The binder, an antibody Fv, covers a patch of strands and loops on the YcgL domain-containing protein HCH_02617 from Hahella chejuensis. The strands present hydrophobic and aromatic side chains among polar ones, while the loops are largely charged.

Target sequence: MTPDRRLISIFRSSKKEEMYVYVDKKQGVGALPEALLQLFGKPQHVFDLLLTKEKPLARADAAEVMSAIDEKGFYLQMPPVQDDYMMDVVRAREQTPAVGRKDLDD

Starting design: VH: QVQLVQSGAEVKKPGASVKVSCKASGYPFLYRNINWMRQAPGQGLEWMGWIKASNGETTYADKFQGRVTFTLDTSISTAYMELSRLRSDDTAVYYCARQEPFSNNLDYWGQGTLVTVSS VL: DVVMTQSPLSLPVTLGQPASISCRSSQSLLYSGKNNMLHWYLQKPGQSPQLLIYLASNRESGVPDRFSGSGSGTDFTLKISRVEAEDVGVYYCMQGLQTPFTFGQGTKLEIK

Predicted structure:
């Protein structure tokens, strides 16, 4: 269940500055709930990262990222939640991905 | 709507200091390093260093170590570069830029600040 | 320090023709076997630099698809498939692998 290492792809939101999603590279952004993907916009690939629980990250805890990917298939790194749009993002984060949705990663 | 707005042009005499400001907007300021570059007239770009907006930690290129100081005022989302003991070959346009934290690319740049050092 | 070497330094091009710019680094820019830490910028006349390509081959948002980047390790290329008047300026490669970050000398693209 919890491999020591994961190959992660990081995508930037096209709609919100400083909003990123971390996903297993094989799964891609298909792991995101439909409502979250719509709010996130077209994902823009930023980086591939070999992640371990001990790897220091600037604005995230690596163990938390690993746990979120294990549990939900993604980790959402958000800017401060201050408006209705970001509250919609928070709510959409908890939904299950749509059944049969294809990977949208370009 | 990410924007970096720098302070205006400066004329200085040799031996003086200059302090250039860089005000950021359109993103959470504490999330990104601010880098400083300069470009002498007709020349290429030269990296001077960076400051982490989150904690004020600095890294300076060796050439500028001891003459340059980067600082922040996080209450107004502003970074500063101060260069002391100016020489005529410090005449340049000075740029601030925001760093992308994964790839280290510089995705947004200020408009530049011309500093002229004349004897 | 990582030395970045561009060629050519001056590139006169006829409108509508392709252009190619080479960037070579003194050491490999490949990070953890996955990411080439090489970025391309354009400085149009009288403007600050703007990001075009990051990680060797990714176009920044809003950059036209006539721009493409390629290469790995130490050898990188920026291509413009059909040069337009707005492409005039100085192109810089930059390595983001290690401090001090370093730029190539620049390639001045001009319409002849």
């Amino acid at each position: 269940m919890t491999p020591d290492r994961r190959l992660i792809s990081i995508f930037r939101s096209s709609k919100k500055e400083e909003m990123y999603v971390y996903v297993d590279k094989k799964q891609g952004v298909g792991a995101l709930p439909e409502a979250l993907l719509q709010l996130f916009g077209k994902p823009q690939h930023v980086f591939d990262l070999l992640l371990t629980k001990e790897k220091p990250l600037a604005r995230a805890d690596a163990a938390e990222v690993m746990s979120a990917i294990d549990e939900k298939g993604f980790y959402l790194q958000m800017p401060p939640v201050q408006d209705d749009y970001m509250m919609d993002v928070v709510r959409a984060r908890e939904q299950t991905p749509a059944v049969g949705r294809k990977d949208l990663d370009d | 709507q990410v924007q970096l707005v720098q302070s205006g042009a400066e004329v200085k005499k040799p031996g003086a200091s200059v302090k250039v400001s860089c005000k950021a907007s359109g993103y959470p300021f504490l999330y990104r390093n601010i880098n400083w570059m300069r470009q002498a007239p007709g020349q290429g770009l030269e990296w001077m260093g960076w400051i982490k907006a989150s904690n004020g930690e600095t890294t300076y290129a060796d050439k500028f170590q001891g003459r340059v100081t980067f600082t922040l005022d996080t209450s107004i989302s502003t970074a500063y570069m101060e260069l002391s003991r100016l020489r005529s070959d410090d005449t340049a346009v000075y740029y601030c830029a925001r760093q992308e934290p994964f790839s280290n690319n510089l995705d947004y740049w200020g408009q530049g600040t011309l500093v002229t050092v004349s004897s | 320090d990582v030395v970045m070497t561009q060629s050519p330094l001056s590139l006169p091009v006829t409108l509508g023709q392709p252009a190619s710019i080479s960037c070579r680094s003194s050491q490999s820019l490949l990070y953890s076997g996955k990411n080439n830490m090489l970025h391309w910028y354009l400085q149009k006349p009288g403007q600050s630099p703007q990001l075009l390509i990051y990680l060797a081959s990714n176009r920044e948002s809003g950059v036209p698809d006539r721009f493409s980047g390629s290469g790995s390790g130490t050898d990188f290329t920026l291509k413009i498939s059909r040069v337009e008047a707005e492409d005039v300026g100085v192109y810089y490669c930059m390595q983001g692998l290690q401090t001090p970050f370093t730029f190539g000398q620049g390639t001045k693209l001009e319409i002849k």

Numbering is sequential along each chain, and binder residues are marked VH or VL. The structures and changes in binding described here are all computed rather than measured. Each mutant is built on and compared with the best design so far, called the template.

## Mutant 1: VL Asn58Asp

VL Asn58, in CDR-L2, has no consistent contact with the target. Changing it to aspartate gives a better predicted binder, which becomes the template. VL Asp58 hydrogen bonds to target His45, although VH Pro28 loses contact with target Pro80. The carboxylate probably accepts a hydrogen bond from histidine more readily than the neutral amide does.

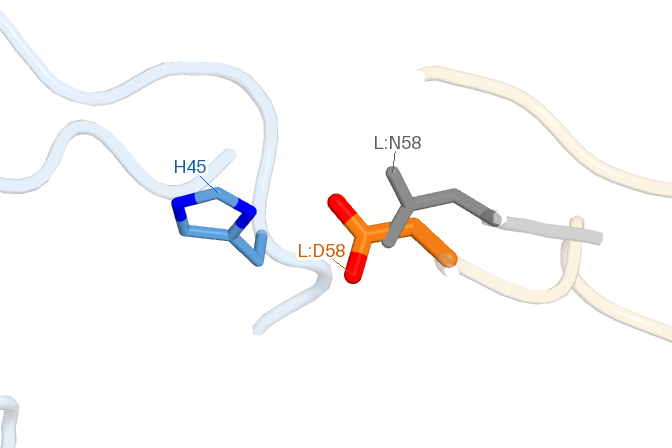
VL Asn58Asp beside target His45, with the old side chain in gray, the new one in orange and the target in blue. These views use one predicted model apiece and draw its polar contacts as dashes; the text counts only contacts that most of the models share.

## Mutant 2: VH Ser103Thr

VH Ser103, in CDR-H3, just grazes target Val46 and Phe47, and threonine adds a methyl group. Predicted binding is far weaker, so serine stays. The mutant cannot be placed reliably on the target; there may be no room here for a branched side chain.

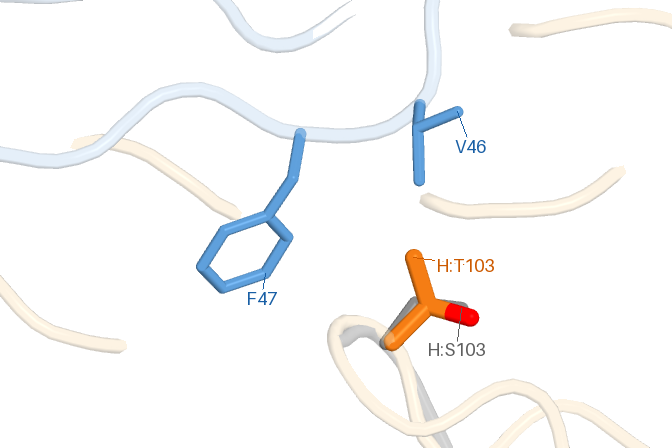
VH Ser103Thr near target Val46 and Phe47, with the old binder overlaid on the new pose.

## Mutant 3: VL Asn35His

In CDR-L1, VL Asn35 lies against target Phe47 and hydrogen bonds to the backbone of target Asp48. The histidine mutant scores far below the template and is dropped. Its contacts are uncertain, but a backbone partner demands precise geometry, which the bulkier ring may be unable to match.

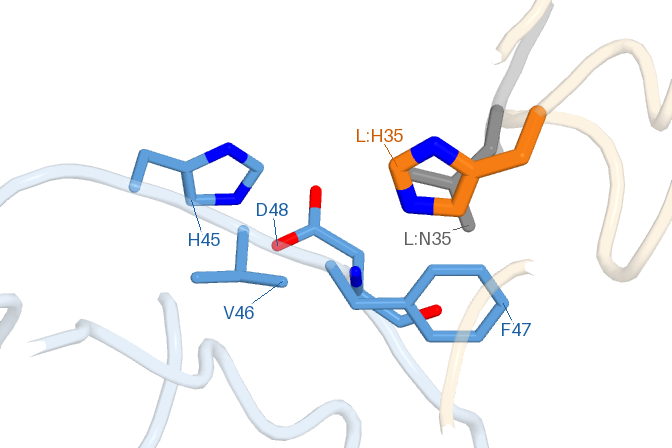
VL Asn35His with target His45, Val46, Phe47 and Asp48.

## Mutant 4: VH Phe102Met

VH Phe102, in CDR-H3, sits among target Ile10, Tyr20, Val46 and Phe47. With methionine, predicted binding is about the same, and the template stands. VH Met102 loses target Tyr20 but keeps the other partners. Elsewhere, VH Asp107 gains a salt bridge to target Arg12, while hydrogen bonds to target Gln44 disappear. A flexible hydrophobic chain seems able to do much of the ring's work.

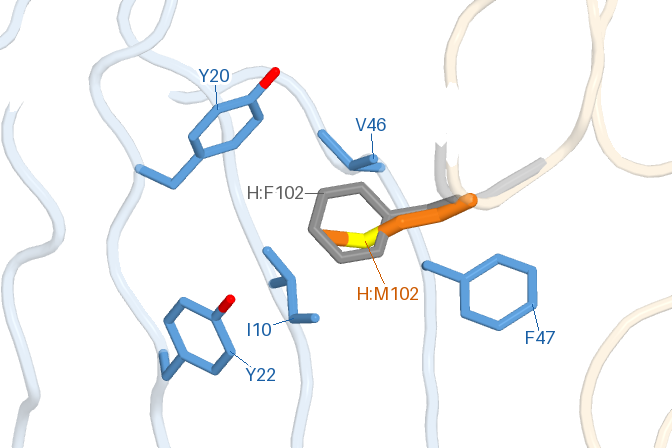
VH Phe102Met among target Ile10, Tyr20, Tyr22, Val46 and Phe47.

## Mutant 5: VH Tyr31Trp

VH Tyr31, in CDR-H1, touches target Glu18, Arg59 and Pro80. Tryptophan scores about level with the template and is not adopted. The larger ring keeps these partners and reaches target Pro79, but losses elsewhere, including VH Tyr27 against target Glu17, may cancel the gain.

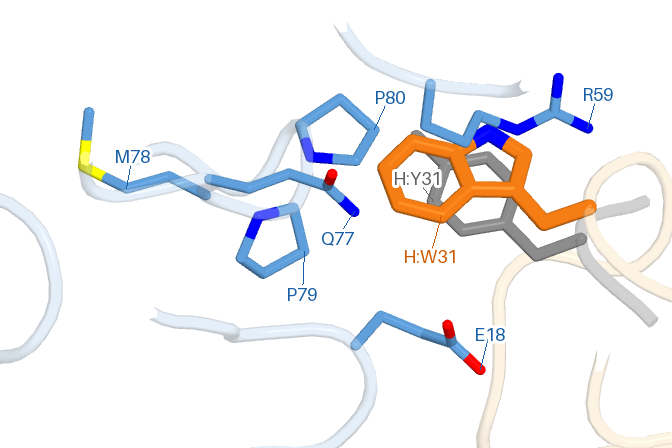
VH Tyr31Trp near target Glu18, Arg59, Pro79 and Pro80.

## Mutant 6: VL Leu55Tyr

VL Leu55, in CDR-L2, rests on target Phe47. Tyrosine here makes a far poorer predicted binder, and leucine is retained. No dependable pose emerges. One possibility is that the long, rigid side chain crowds the closely surrounded target ring.

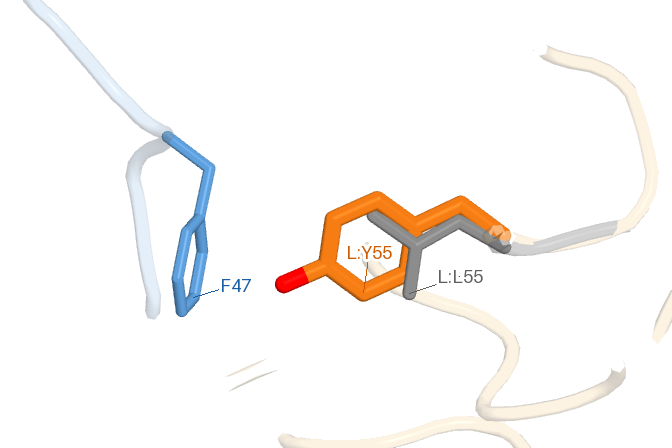
VL Leu55Tyr beside target Phe47, with the old binder overlaid on the new pose.

## Mutant 7: VL Lys34Leu

VL Lys34, in CDR-L1, contacts target Leu7, and the mutation to leucine removes its charge. Predicted binding is far stronger, making this the new template. The binder shifts, and VL Leu34 meets target Leu7, Asp48 and Leu49, while VL Asp58 settles against target His45. This leucine-rich spot probably favors a nonpolar side chain, which can be buried without the cost of stripping water from a charge.

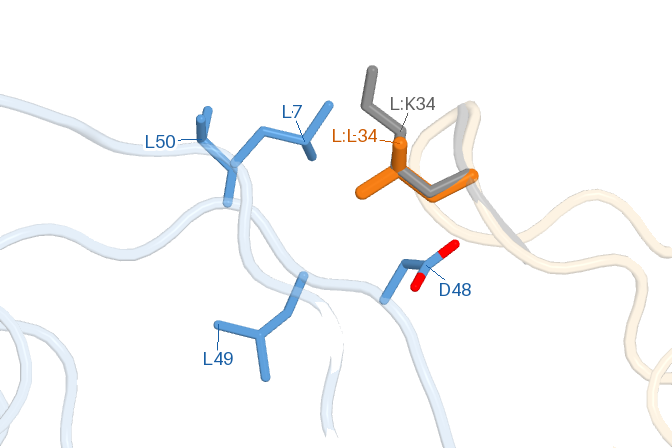
VL Lys34Leu with target Leu7, Asp48, Leu49 and Leu50.

## Mutant 8: VH Tyr31Trp

Tryptophan is tried again, now alongside VL Leu34, with VH Tyr31 still touching target Glu18, Arg59 and Pro80. Predicted binding is essentially unchanged, so tyrosine remains. VH Trp31 trades target Glu18 for target Leu104 and hydrogen bonds through its backbone to target Arg59. VH Lys52 pairs with target Asp106, but VH Arg32 approaches target Arg59, and repulsion between the arginines may offset the gains.

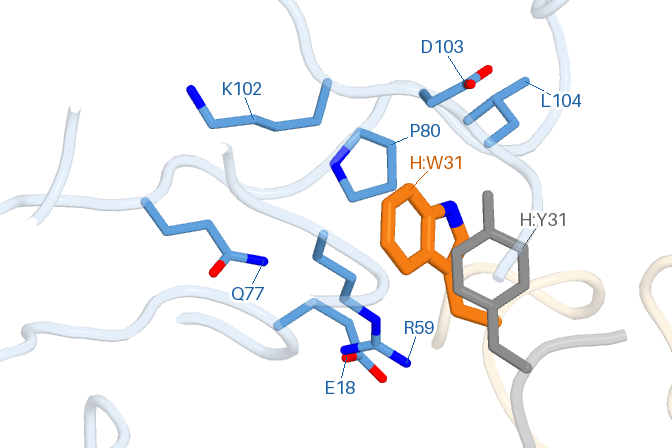
VH Tyr31Trp near target Glu18, Arg59, Pro80 and Leu104.

## Mutant 9: VH Phe102Tyr

This mutation adds a hydroxyl to the VH Phe102 ring, which contacts target Ile10, Tyr20, Val46 and Phe47. The mutant is a comparable predicted binder and is not carried forward. In a shifted pose, VH Tyr102 exchanges target Tyr20 for target Ala58 and hydrogen bonds to target Tyr22, while VL Tyr31 leaves target Phe47. Phenylalanine, methionine and tyrosine all cover target Ile10, Val46 and Phe47, suggesting that this shared packing matters most.

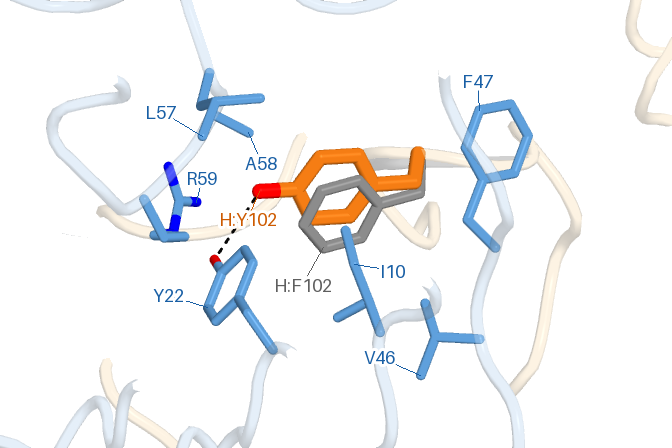
VH Phe102Tyr among target Ile10, Tyr22, Val46, Phe47 and Ala58, with the old binder overlaid on the new pose.

## Mutant 10: VH Arg32Tyr

VH Arg32, in CDR-H1, forms a salt bridge with target Glu18. Replacing it with tyrosine leaves predicted binding much as it was, and arginine is kept. The pose moves, and VH Val2 and VH Arg98 lose target Glu17. VH Tyr32 lies against target Glu18 and hydrogen bonds to it, which may compensate for the missing charge pair.

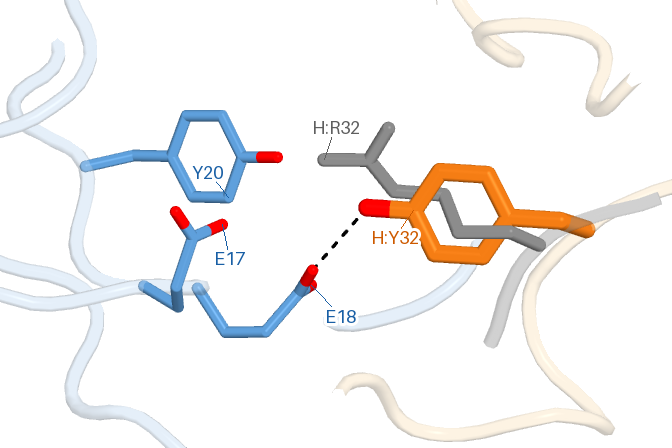
VH Arg32Tyr with target Glu17, Glu18 and Tyr20.

## Mutant 11: VH Pro28Thr

In the current template, VH Pro28 of CDR-H1 touches target Glu18 and Pro80. The threonine mutant scores far below it and is set aside. VH Thr28 hydrogen bonds to target Glu17, but the binder moves, VH Arg98 loses its salt bridge to that glutamate, and VH Arg32 nears the like-charged target Arg12. This rearrangement probably costs more than the new bonds return.

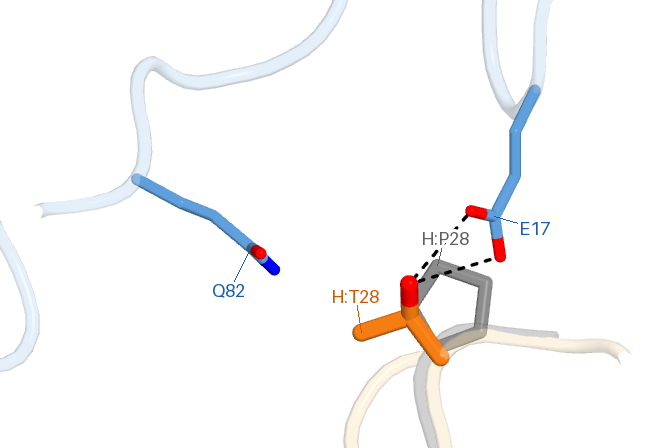
VH Pro28Thr near target Glu17 and Gln82, with the old binder overlaid on the new pose.

## Mutant 12: VL Ser32Glu

VL Ser32, in CDR-L1, makes no lasting contact with the target. Glutamate yields a better predicted binder, which takes over as the template. The pose adjusts, and VL Glu32 forms a salt bridge with target Lys55. The longer, acidic side chain apparently reaches a charge that serine leaves unused.

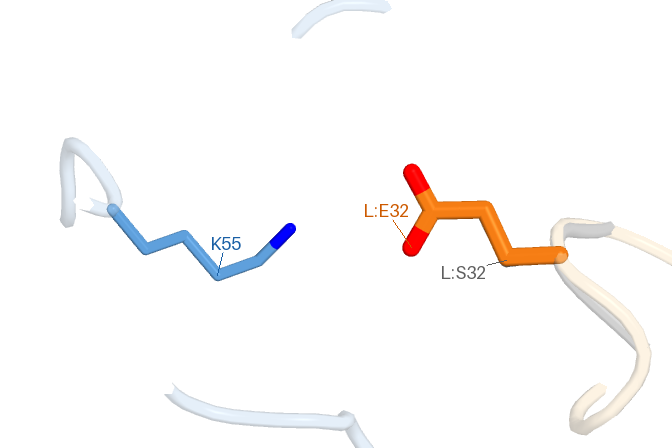
VL Ser32Glu beside target Lys55, with the old binder overlaid on the new pose.

## Mutant 13: VH Pro28Glu

VH Pro28, which rests on target Glu18 and Pro80, now becomes glutamate. The mutant scores about the same as the template, so proline stays. VH Glu28 hydrogen bonds to target Gln82, and the repositioned VH gives up packing against target Glu17 while reaching target Met87, Val90 and Glu94. These exchanges may balance out. Loss of proline alone therefore seems insufficient to explain the threonine result.

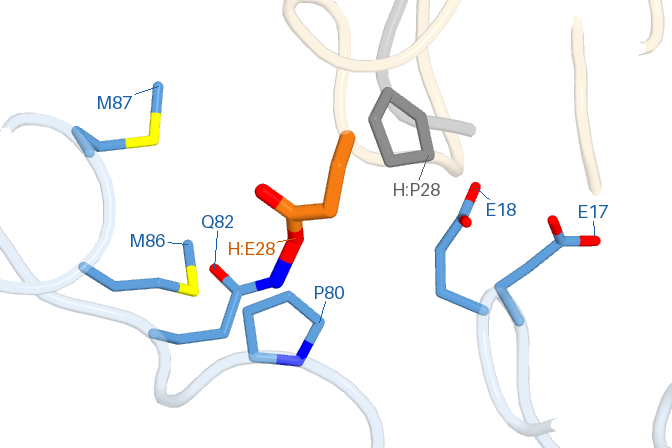
VH Pro28Glu with target Glu17, Glu18, Pro80, Gln82 and Met87.

## Mutant 14: VL Leu55Phe

Phenylalanine replaces VL Leu55 at its contact with target Phe47. Predicted binding is much weaker, and the template is unchanged. The modelled placement is too uncertain to interpret. Since tyrosine fares similarly, the likely problem is the size and flatness of an aromatic ring rather than the hydroxyl.

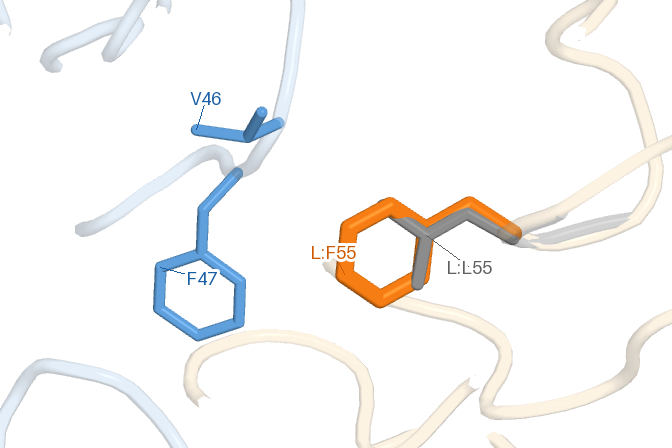
VL Leu55Phe near target Val46 and Phe47, with the old binder overlaid on the new pose.

## Mutant 15: VH Arg32Phe

In this template, VH Arg32 forms salt bridges with target Glu17 and Glu18 and a hydrogen bond with target Tyr20. The phenylalanine mutant is a poorer predicted binder and is not kept. The pose shifts, VH Arg98 loses target Glu17, and VH Phe32 merely rests against target Glu18. Given that tyrosine is tolerated on an earlier template, this acidic loop appears to prefer a hydrogen bond donor, charged or not.

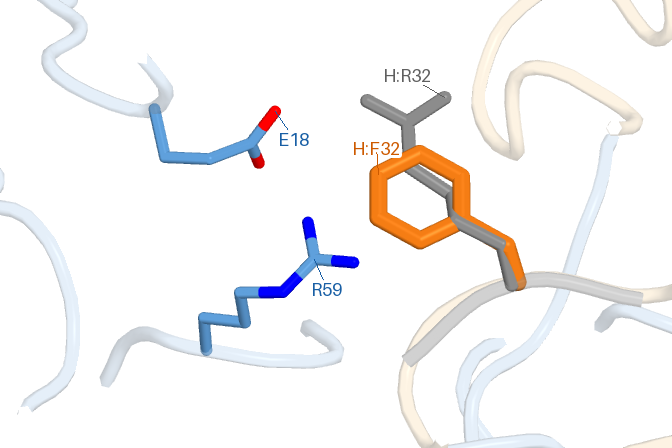
VH Arg32Phe near target Glu18 and Arg59, with the old binder overlaid on the new pose.

## What the target wants

The best design overall carries VL Ser32Glu, VL Lys34Leu and VL Asn58Asp. It is a far better predicted binder than the starting design, and its interface is modelled with confidence.

Final design: VH: QVQLVQSGAEVKKPGASVKVSCKASGYPFLYRNINWMRQAPGQGLEWMGWIKASNGETTYADKFQGRVTFTLDTSISTAYMELSRLRSDDTAVYYCARQEPFSNNLDYWGQGTLVTVSS VL: DVVMTQSPLSLPVTLGQPASISCRSSQSLLYEGLNNMLHWYLQKPGQSPQLLIYLASDRESGVPDRFSGSGSGTDFTLKISRVEAEDVGVYYCMQGLQTPFTFGQGTKLEIK

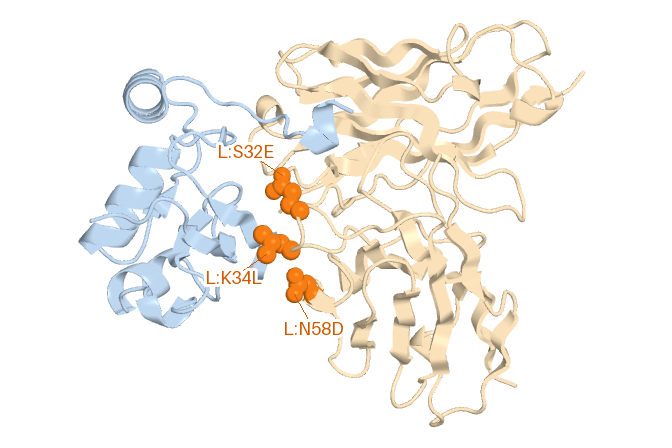
The final complex, with the target in pale blue, the binder in pale orange and the side chains that differ from the start as orange spheres.

The predictions favor a close fit around target Phe47, supplied by VH Phe102, VH Ser103, VL Tyr31, VL Asn35, VL Met37 and VL Leu55. VH position 102 accepts several large, mostly hydrophobic side chains. Other positions look less forgiving of bulk: avoid threonine at VH 103, histidine at VL 35 and aromatic rings at VL 55.

Around that core, predicted binding benefits from matching the local chemistry. The largest gain comes from leucine at VL 34, facing target Leu7, Leu49 and Leu50. Acidic side chains suit VL 32 and VL 58, opposite target Lys55 and His45 respectively.

At target Glu17 and Glu18, the predictions favor a donor such as arginine or tyrosine at VH 32 over phenylalanine, and proline or glutamate at VH 28 over threonine. Tyrosine is enough at VH 31, where a larger ring reaches new partners without strengthening predicted binding.